The target was human CDGSH iron-sulfur domain-containing protein 3, mitochondrial.

Target sequence: ARDLNPRRDISSWLAQWFPRTPARSVVALKTPIKVELVAGKTYRWCVCGRSKKQPFCDGSHFFQRTGLSPLKFKAQETRMVALCTCKATQRPPYCDGTHRSERVQKAEVGSPL

Starting antibody Fv, numbered sequentially along each chain: VH: QVQLQQSGPRLVRPSQTLSLTCAISGDSVTNSPNSWSWIRQSPSRGLEWLGRTDYRSRWKNEYAVSVKSRITVNPDTSRNQFTLQLNSVTPEDTALYYCARVDYGNDKIGFDYWGQGTLVTVSS VL: QSALTQPASVSGSPGQSITISCTGTSSNIGSGDTVTWYQQHPDKAPKVLLYYVNERASGVSSRFSGSKSGNTASLTISGLQAEDQADYHCSSGPHKGIWVFGGGTKLTVL

Here is the predicted structure of the unmutated complex.
């Protein structure tokens, strides 16, 4: 018979709303976005690739339960920088040229690599 | 304008540690879009990337497989410089050593500023 | 023993075109377009000629061009001039934070 602890059932029910393992990032765009960073200001780079406000977080990681929290960083100088949108950079949040790889170029926007 | 000025000994005995310093002006070693590397050049191997350090919320390092067991690249924020330490050197480590920068912020992936070079000889 | 293979030397006469190859593997040259070419004159540090296979750095003559097919990238110098006599290097990377270089090519302009 089904003998489930109600508190354990409630915990299982809540767990279905939060991922137990992080989802894979999706390719948001195949070209980095140049933005002007302002010295001293903190930014939240979208890790999951689902933000409508690329390259920055809009809360999608939380509401879509991806488990992929944004990367928080503080700008040290005011300048234009190219920020990754393919979400496969090996030097986040900055573009490292990975968007030009065959793997990214062949991928579908909105899909994981 | 960014300038990289190298210093360090030019003669090192086998089995000792090679230590070089790269002082940065016109930029900061903690500037997070930038990456700070050591590259060496010899007639037999050409240019060889050795390793890097960069700051992204914390210090991160990457090293070439060929030297990973012997190399350390350390930043020094107080002096705005970074150092190379290569342990247990042999005559095969004789080379012209460069420090160099990559600026990931400008969407141009390559070493855009180089130090003047330091020829290091490893011999008895 | 370099990770990327370049011819040791190439020569050409003024006005000619020459091509320098840079051959790697599917894990470096073949994996993407982060191929960078450098020119190095005697007693000088390298300077970038091309980023991303074929994008000229600022101030670089249109006589320098690049291409890539499979695991081989190529630098072409057209209309050779005496000042083109130098060493030429290719690099690939970063690949998981790692950079690799070719062995270098000495160009002689005869």
């Amino acid at each position: 018979a089904r003998d489930l602890n109600p508190r354990r059932d409630i915990s299982s029910w809540l767990a279905q709303w939060f991922p137990r393992t992080p989802a894979r990032s999706v390719v948001a765009l195949k070209t980095p976005i140049k933005v002007e960073l302002v010295a001293g200001k903190t930014y939240r780079w979208c890790v999951c690739g689902r933000s409508k406000k690329q390259p920055f977080c809009d809360g999608s990681h939380f509401f879509q339960r991806t488990g992929l929290s944004p990367l928080k960083f503080k700008a040290q100088e005011t300048r234009m920088v190219a920020l990754c949108t393919c979400k496969a950079t090996q030097r986040p949040p900055y573009c490292d040229g990975t968007h030009r790889s065959e793997r990214v170029q062949k991928a579908e926007v909105g899909s994981p690599l | 304008q960014v300038q990289l000025q190298q210093s360090g000994p030019r003669l090192v005995r086998p089995s000792q540690t090679l230590s070089l310093t790269c002082a940065i002006s016109g930029d900061s070693v903690t500037n997070s879009p930038n990456s700070w590397s050591w590259i060496r050049q010899s007639p037999s191997r050409g240019l060889e990337w050795l390793g890097r350090t960069d700051y992204r919320s914390r210090w991160k390092n990457e090293y070439a497989v060929s030297v990973k067991s012997r190399i350390t690249v350390n930043p020094d924020t107080s002096r705005n410089q970074f150092t190379l330490q290569l342990n247990s050197v042999t005559p095969e480590d004789t080379a012209l050593y460069y420090c160099a920068r990559v600026d990931y912020g400008n969407d141009k992936i390559g070493f855009d500023y180089w130090g003047q070079g330091t020829l290091v000889t490893v011999s008895s | 023993q370099s990770a990327l293979t370049q011819p040791a030397s190439v020569s050409g006469s003024p006005g000619q075109s020459i091509t320098i190859s840079c051959t790697g593997t599917s894990s470096n040259i073949g994996s993407g377009d982060t191929v960078t070419w450098y020119q190095q004159h005697p007693d000088k540090a390298p300077k970038v000629l091309l980023y991303y296979v074929n994008e000229r750095a600022s101030g670089v003559s249109s006589r320098f061009s690049g291409s890539k097919s499979g695991n081989t990238a190529s630098l072409t110098i057209s209309g050779l001039q005496a000042e083109d006599q130098a060493d030429y290097h290719c690099s690939s990377g970063p690949h998981k934070g790692i950079w690799v270089f070719g062995g270098g090519t000495k160009l002689t302009v005869l």

Every structure and binding outcome described here was predicted by computation, and none was measured.

## Mutant 1: VH Asn34 and Asp107

The first mutant had serine in place of VH Asn34 and glycine in place of VH Asp107. Predicted affinity stayed about level. Position 34 hydrogen-bonded to target Arg91 through its backbone, which serine could do as readily as asparagine. Glycine gave up most of the aspartate's contact with target Ala82, while VL Asp33 gained a salt bridge to target Arg100. The starting antibody remained the working design.

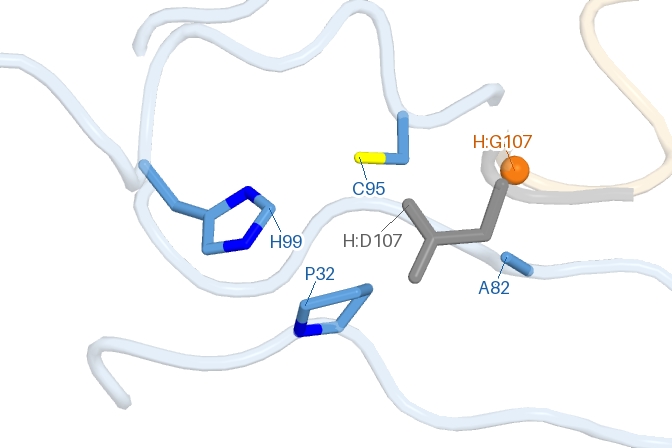
Glycine in place of VH Asp107 near target Pro32, Ala82, Cys95 and His99, with the old residue gray, the new one orange and the target blue. These views use one predicted model apiece and draw its polar contacts as dashes; the text follows the consensus of the predictions, so the two can differ.

## Mutant 2: VL Thr34

Tyrosine in place of VL Thr34 was predicted to be harmless, but no improvement. Threonine had rested against target Gly97, and the larger ring also reached Thr98 and Ser101. Other packing, against target Ala82 and Arg100, was lost and may have offset the extra reach. Threonine stayed.

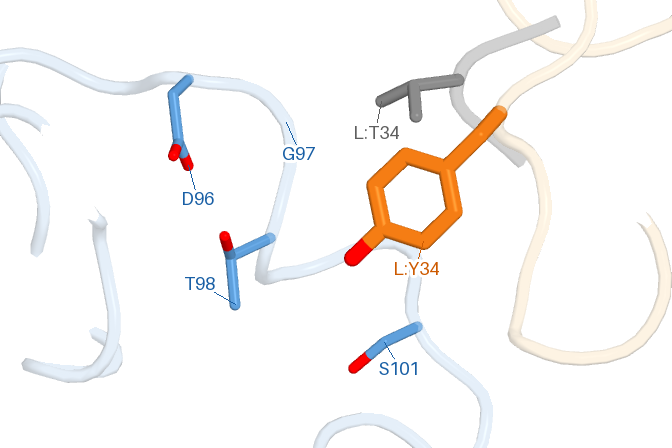
Tyrosine in place of VL Thr34, beside target Asp96, Gly97, Thr98 and Ser101.

## Mutant 3: VH Asp107 and VL Gly32

With glycine in place of VH Asp107 and asparagine in place of VL Gly32, predicted affinity rose. VL Gly32 had only grazed the target, whereas asparagine lay against target Arg100 and Ser101 and hydrogen-bonded to the backbone of Gly97. A small amide plausibly suited this exposed stretch of main chain. VH Gly107 again largely withdrew from target Ala82. The comparison could not divide the credit, and both edits entered the working design.

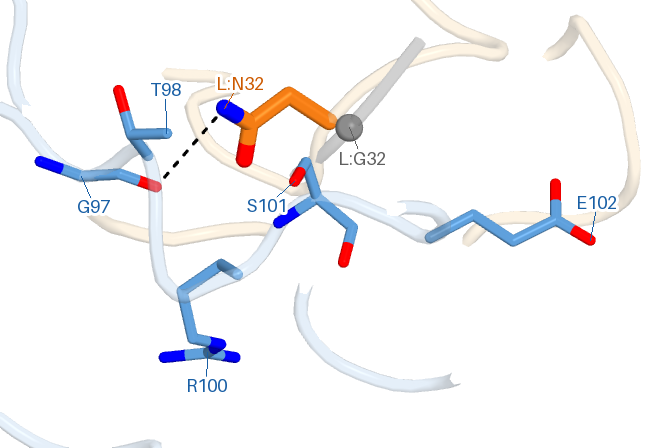
Asparagine in place of VL Gly32, with target Gly97, Arg100, Ser101 and Glu102.

## Mutant 4: VH Arg56

Leucine in place of VH Arg56 was predicted to stabilize the complex. The old arginine had pressed against target Arg91, putting positive charges side by side. Leucine kept that packing without the charge and also met target Tyr94, although VH Ser32 lost its hydrogen bond to that tyrosine. The likely benefit was relief from repulsion with a compact hydrophobic group that still fit. The edit was carried forward.

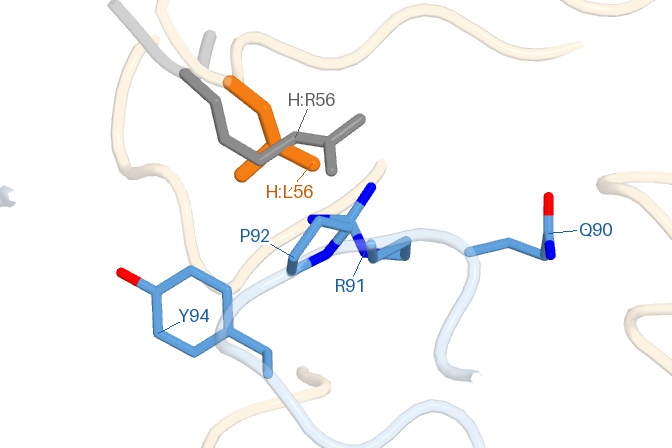
Leucine in place of VH Arg56, next to target Gln90, Arg91, Pro92 and Tyr94.

## Mutant 5: VH Pro33

Putting tyrosine in place of VH Pro33 left predicted affinity essentially unchanged. Proline had leaned on target Tyr94, and tyrosine extended that contact across target Glu77, Arg79 and Val81. Meanwhile, hydrogen bonds from VH Asn31 to target Glu77 and from VH Asn106 to target Lys34 disappeared. The added surface may have been an even trade, and proline was retained.

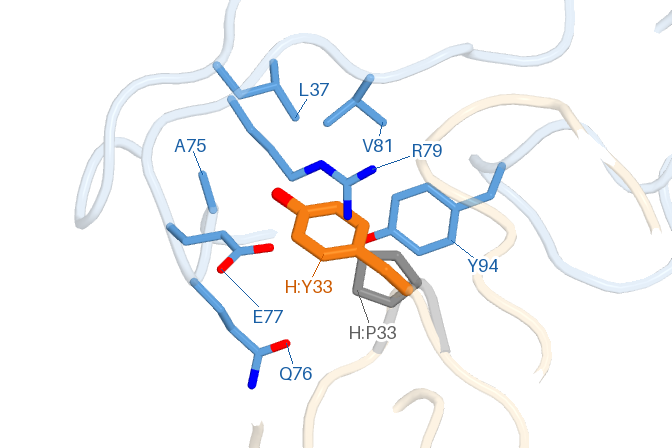
Tyrosine in place of VH Pro33, among target Glu77, Arg79, Val81 and Tyr94.

## Mutant 6: VH Asp54

Tyrosine in place of VH Asp54 came out behind in the prediction. Aspartate had formed a salt bridge with target Arg91, while the neutral ring could only lie against it. VH Leu56 also lost its packing with target Arg91 and Tyr94. New hydrogen bonds to that arginine from VH Asn34 and Ser35 apparently could not compensate, suggesting that a small acid suited this spot. Aspartate stayed.

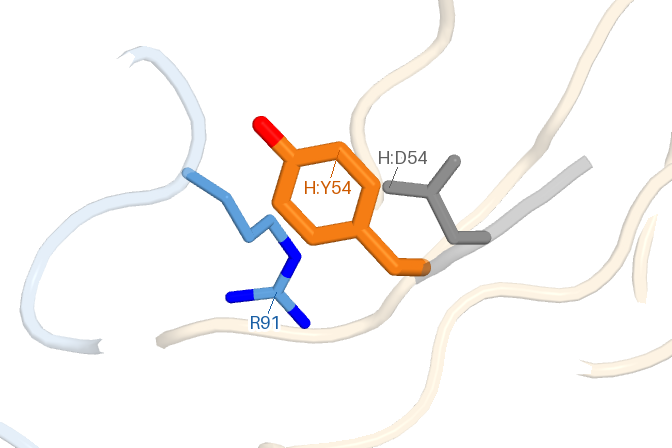
Tyrosine in place of VH Asp54, beside target Arg91.

## Mutant 7: VH Gly105 and VL Pro94

This mutant combined aspartate in place of VH Gly105 with histidine in place of VL Pro94. Predicted affinity fell sharply. The glycine had made a main-chain hydrogen bond with the backbone of target Ala82, while the proline had merely brushed target Asp96. A side chain at 105 might obstruct that close approach, but the mutant could not be placed reliably on the target, and neither edit could be blamed alone. Both were discarded.

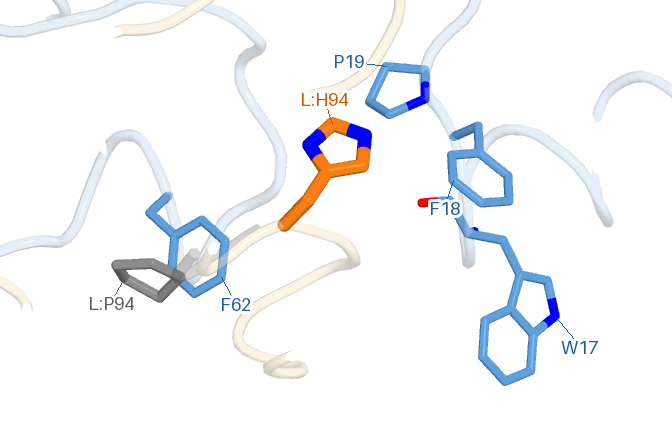
Histidine in place of VL Pro94, with the old binder overlaid on the new pose near target Trp17, Phe18, Pro19 and Phe62.

## Mutant 8: VH Arg58

Lysine in place of VH Arg58 came out slightly ahead in the prediction. Neither residue made a lasting contact with the target, and both carried a positive charge, so the interface offered no explanation for the small gain. Lysine joined the working design.

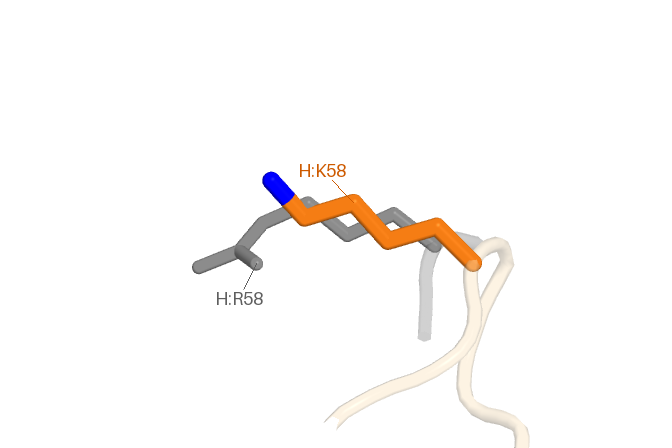
Lysine in place of VH Arg58, with no target residue close enough to show.

## Mutant 9: VH Gly107 and VL Lys96

Aspartate in place of VH Gly107, together with glycine in place of VL Lys96, was predicted to destabilize the complex. The restored aspartate made only glancing contacts around target Lys34 and Ala82. VL Gly96 gained a backbone hydrogen bond to target Gln90, where lysine had lacked a steady partner. Farther away, VH residues 30 to 32 exchanged hydrogen bonds with target Gln76 and Glu77 for bonds with Arg79. That shift may have been costly, though either edit could have caused it. Neither was kept.

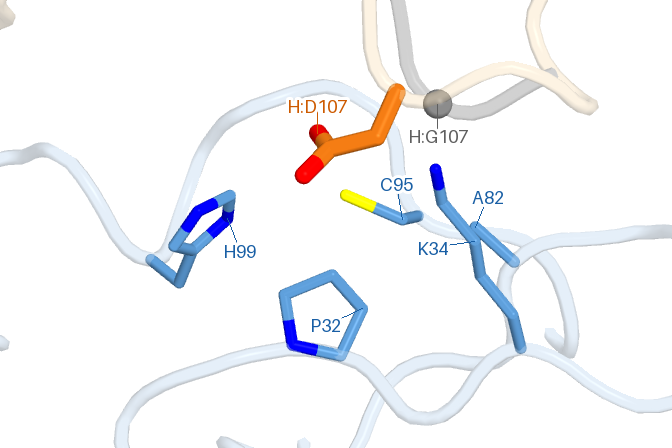
Aspartate in place of VH Gly107, near target Pro32, Lys34, Ala82, Cys95 and His99.

## Mutant 10: VH Ser32 and VL Asn32

With alanine in place of VH Ser32 and glycine in place of VL Asn32, predicted affinity was lower. Alanine preserved the backbone hydrogen bonds to target Gln76 and Arg91 and the packing against Tyr94, but had no hydroxyl to offer Gln76. Glycine surrendered the asparagine's bond to target Gly97 and most of its contact with Arg100 and Ser101. This mutant alone could not show which change mattered, and both were dropped.

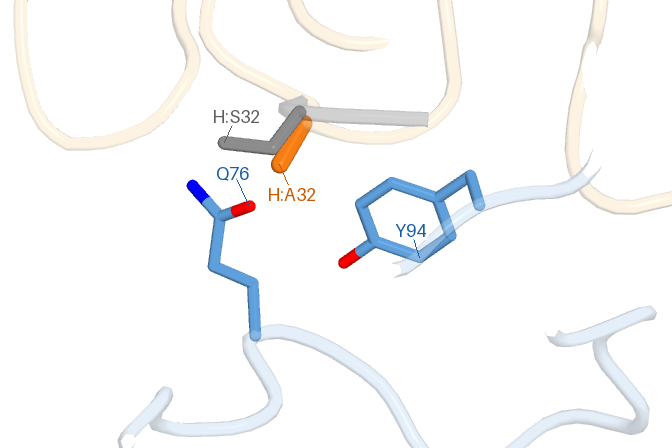
Alanine in place of VH Ser32, with target Gln76 and Tyr94.

## Mutant 11: VH Leu56

Phenylalanine in place of VH Leu56 was predicted to be harmful. The ring kept contact with target Tyr94 and reached Leu71, Phe73 and Pro93, but left Arg91. VH Ser32 also stopped packing against target Tyr94, and backbone hydrogen bonds to target Lys34 and Arg100 vanished. The bulkier group seemed to reach its hydrophobic patch at the expense of the wider fit, so leucine remained.

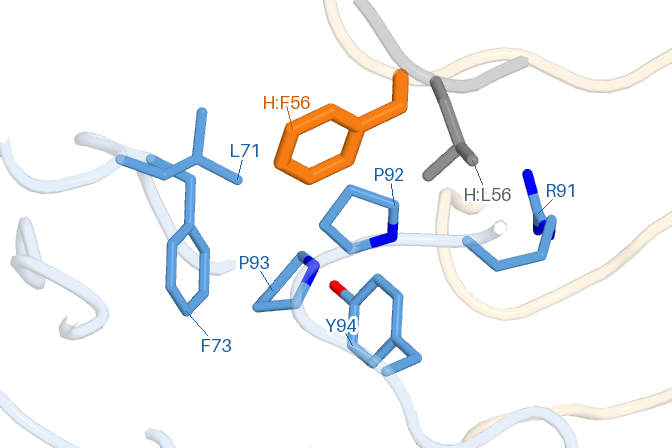
Phenylalanine in place of VH Leu56, among target Leu71, Phe73, Arg91, Pro93 and Tyr94.

## Mutant 12: VL Asn32

On its own, glycine in place of VL Asn32 hardly moved predicted affinity. The hydrogen bond to target Gly97 and the close packing with Arg100 and Ser101 were lost again, while VL Tyr52 settled against target Gly97, perhaps compensating. Asparagine stayed in the working design but looked dispensable. That pointed to VH Ala32, alone or in combination, as the liability in mutant 10.

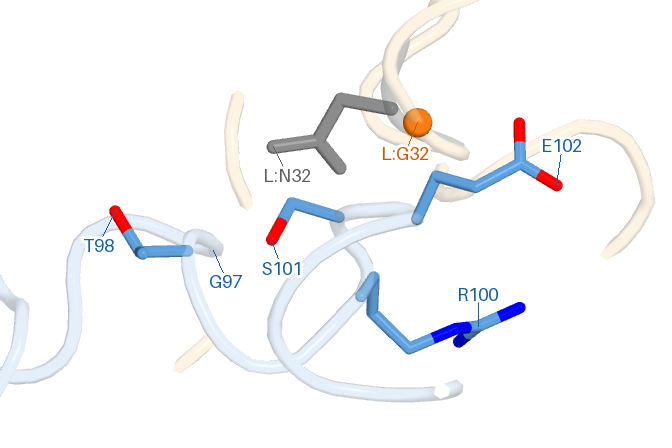
Glycine in place of VL Asn32, near target Gly97, Arg100, Ser101 and Glu102.

## Mutant 13: VH Tyr104 and VL Ser31

Isoleucine in place of VH Tyr104, paired with threonine in place of VL Ser31, came out far behind in the prediction. Tyrosine had lain against target Arg91 and Asp96, and serine had bonded backbone to backbone with target Glu102. Both replacements branch close to the main chain, and isoleucine lacks the ring's reach, so either might have spoiled the fit. With no trustworthy bound structure, the cause stayed uncertain. Neither edit was adopted.

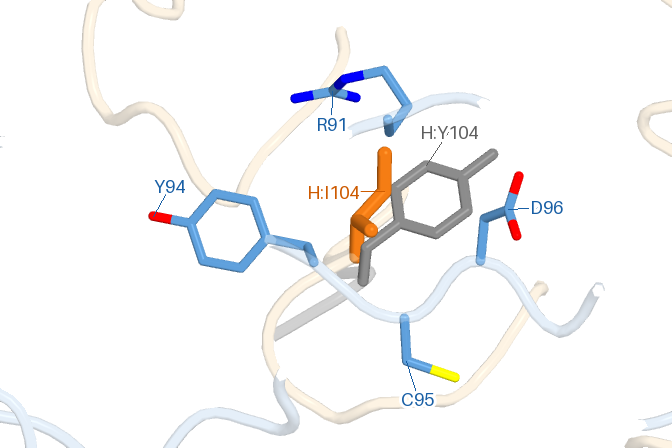
Isoleucine in place of VH Tyr104, with target Arg91, Tyr94, Cys95 and Asp96.

## Mutant 14: VH Ser32

Proline in place of VH Ser32 was predicted to be roughly neutral. It replaced serine's hydrogen bonds to target Gln76 with packing, while preserving the backbone bond to Arg91 and the contact with Tyr94. The hydroxyl therefore did not appear essential, and proline's ring may have made up for it in a way that alanine's methyl could not. The working design kept serine.

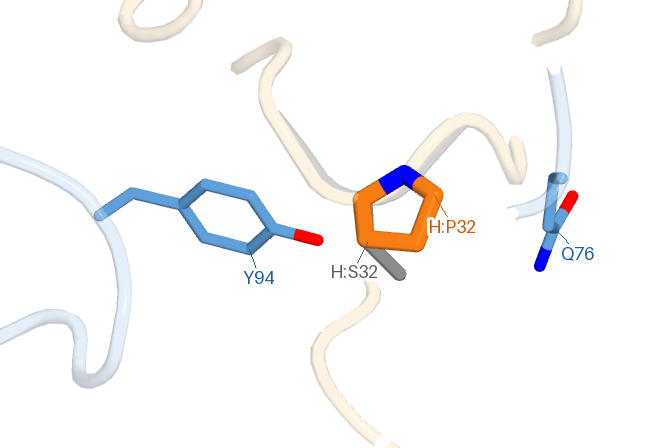
Proline in place of VH Ser32, beside target Gln76 and Tyr94.

## Mutant 15: VH Pro33 and Gly107

Methionine in place of VH Pro33 and leucine in place of VH Gly107 were together predicted to destabilize the complex severely. Methionine spread from target Tyr94 onto Glu77, Arg79 and Val81. Leucine met target Pro32, where glycine had only skimmed Ala82, and hydrogen bonds to target Lys34 and Gly97 were lost. Since tyrosine at VH 33 had made similar contacts harmlessly, bulk at 107 was a reasonable suspect, but it was never tested alone. Both edits were set aside.

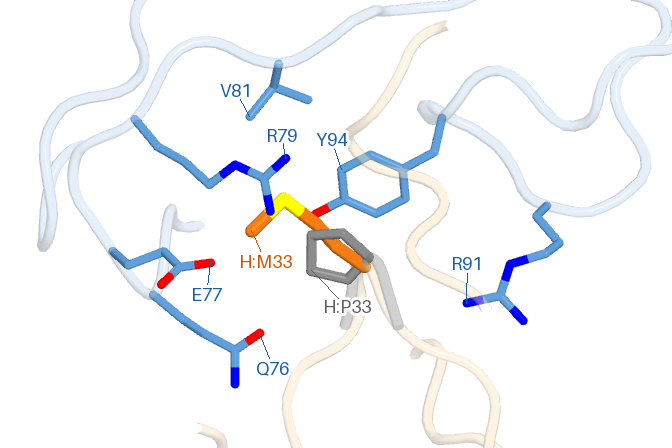
Methionine in place of VH Pro33, among target Glu77, Arg79, Val81 and Tyr94.

## Mutant 16: VH Asn31

With arginine in place of VH Asn31, predicted affinity held about steady. A hydrogen bond to target Glu77 became a salt bridge, but the new positive charge also sat near target Arg79. VH Thr30 and Ser32 lost their hydrogen bonds to target Gln76 as well. These costs probably cancelled the attraction, and asparagine stayed.

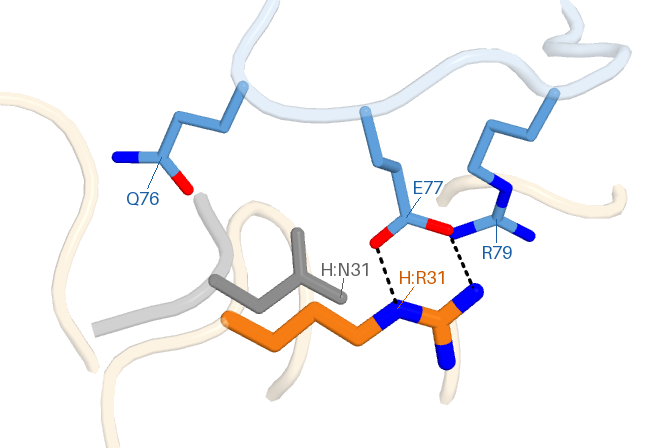
Arginine in place of VH Asn31, near target Gln76, Glu77 and Arg79.

## Mutant 17: VH Asn106

Tyrosine in place of VH Asn106 came out about even in the prediction. Both residues hydrogen-bonded to target Lys34 through their backbone, and the ring found no steady contact of its own, which may explain the indifference. The edit was not taken up.

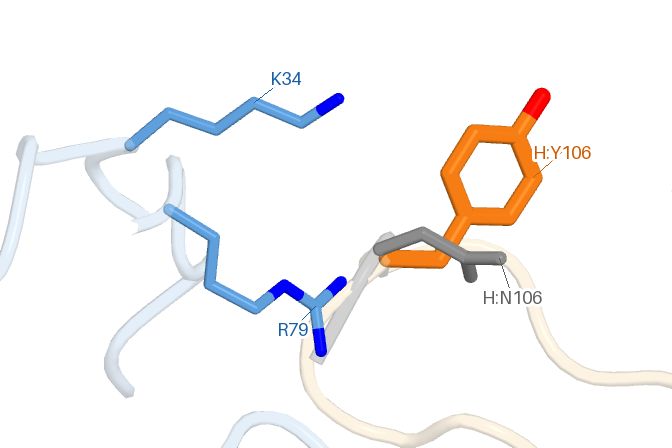
Tyrosine in place of VH Asn106, with target Lys34 and Arg79.

## The final design and what the target wanted

The best design overall was mutant 8: VH: QVQLQQSGPRLVRPSQTLSLTCAISGDSVTNSPNSWSWIRQSPSRGLEWLGRTDYLSKWKNEYAVSVKSRITVNPDTSRNQFTLQLNSVTPEDTALYYCARVDYGNGKIGFDYWGQGTLVTVSS VL: QSALTQPASVSGSPGQSITISCTGTSSNIGSNDTVTWYQQHPDKAPKVLLYYVNERASGVSSRFSGSKSGNTASLTISGLQAEDQADYHCSSGPHKGIWVFGGGTKLTVL

It carried leucine in place of VH Arg56, lysine in place of VH Arg58, glycine in place of VH Asp107 and asparagine in place of VL Gly32. Its predicted affinity was far higher than the starting antibody's, with moderate confidence in the modelled interface.

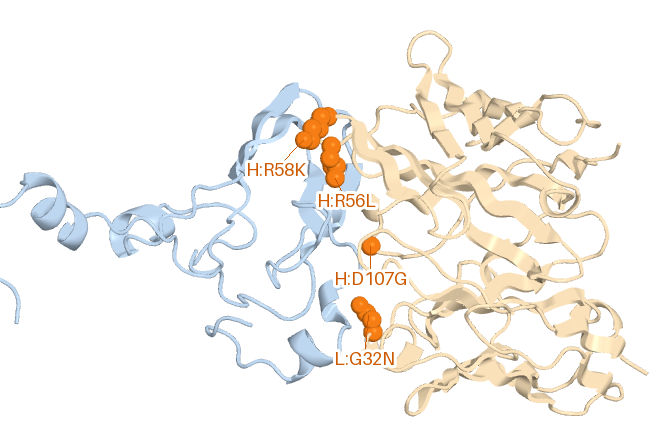
The final complex, with the target pale blue, the binder pale orange and the side chains that differ from the start as orange spheres.

The predictions favored surrounding target Arg91 with a small acid at VH 54, a medium-sized aliphatic side chain at VH 56 and the ring of VH Tyr104. Acids also met other target arginines, with VH Asp103 at Arg79 and VL Asp33 and Glu55 at Arg100. VH residues 30 to 33 covered target Gln76, Glu77 and Tyr94, and either serine or proline served at VH 32. Backbone hydrogen bonds tied VH Gly105, VH Asn106 and VL Ser31 to target Ala82, Lys34 and Glu102, respectively.

Single edits argued against arginine or phenylalanine at VH 56 and against trading the acid at VH 54 for a ring. Paired edits suggested, less firmly, keeping glycine at VH 105 and 107 and tyrosine at VH 104, and avoiding alanine at VH 32. Larger side chains that simply touched more of the target brought no predicted gain. The predictions instead favored matching charges and side chains compact enough to leave the backbone hydrogen bonds in place.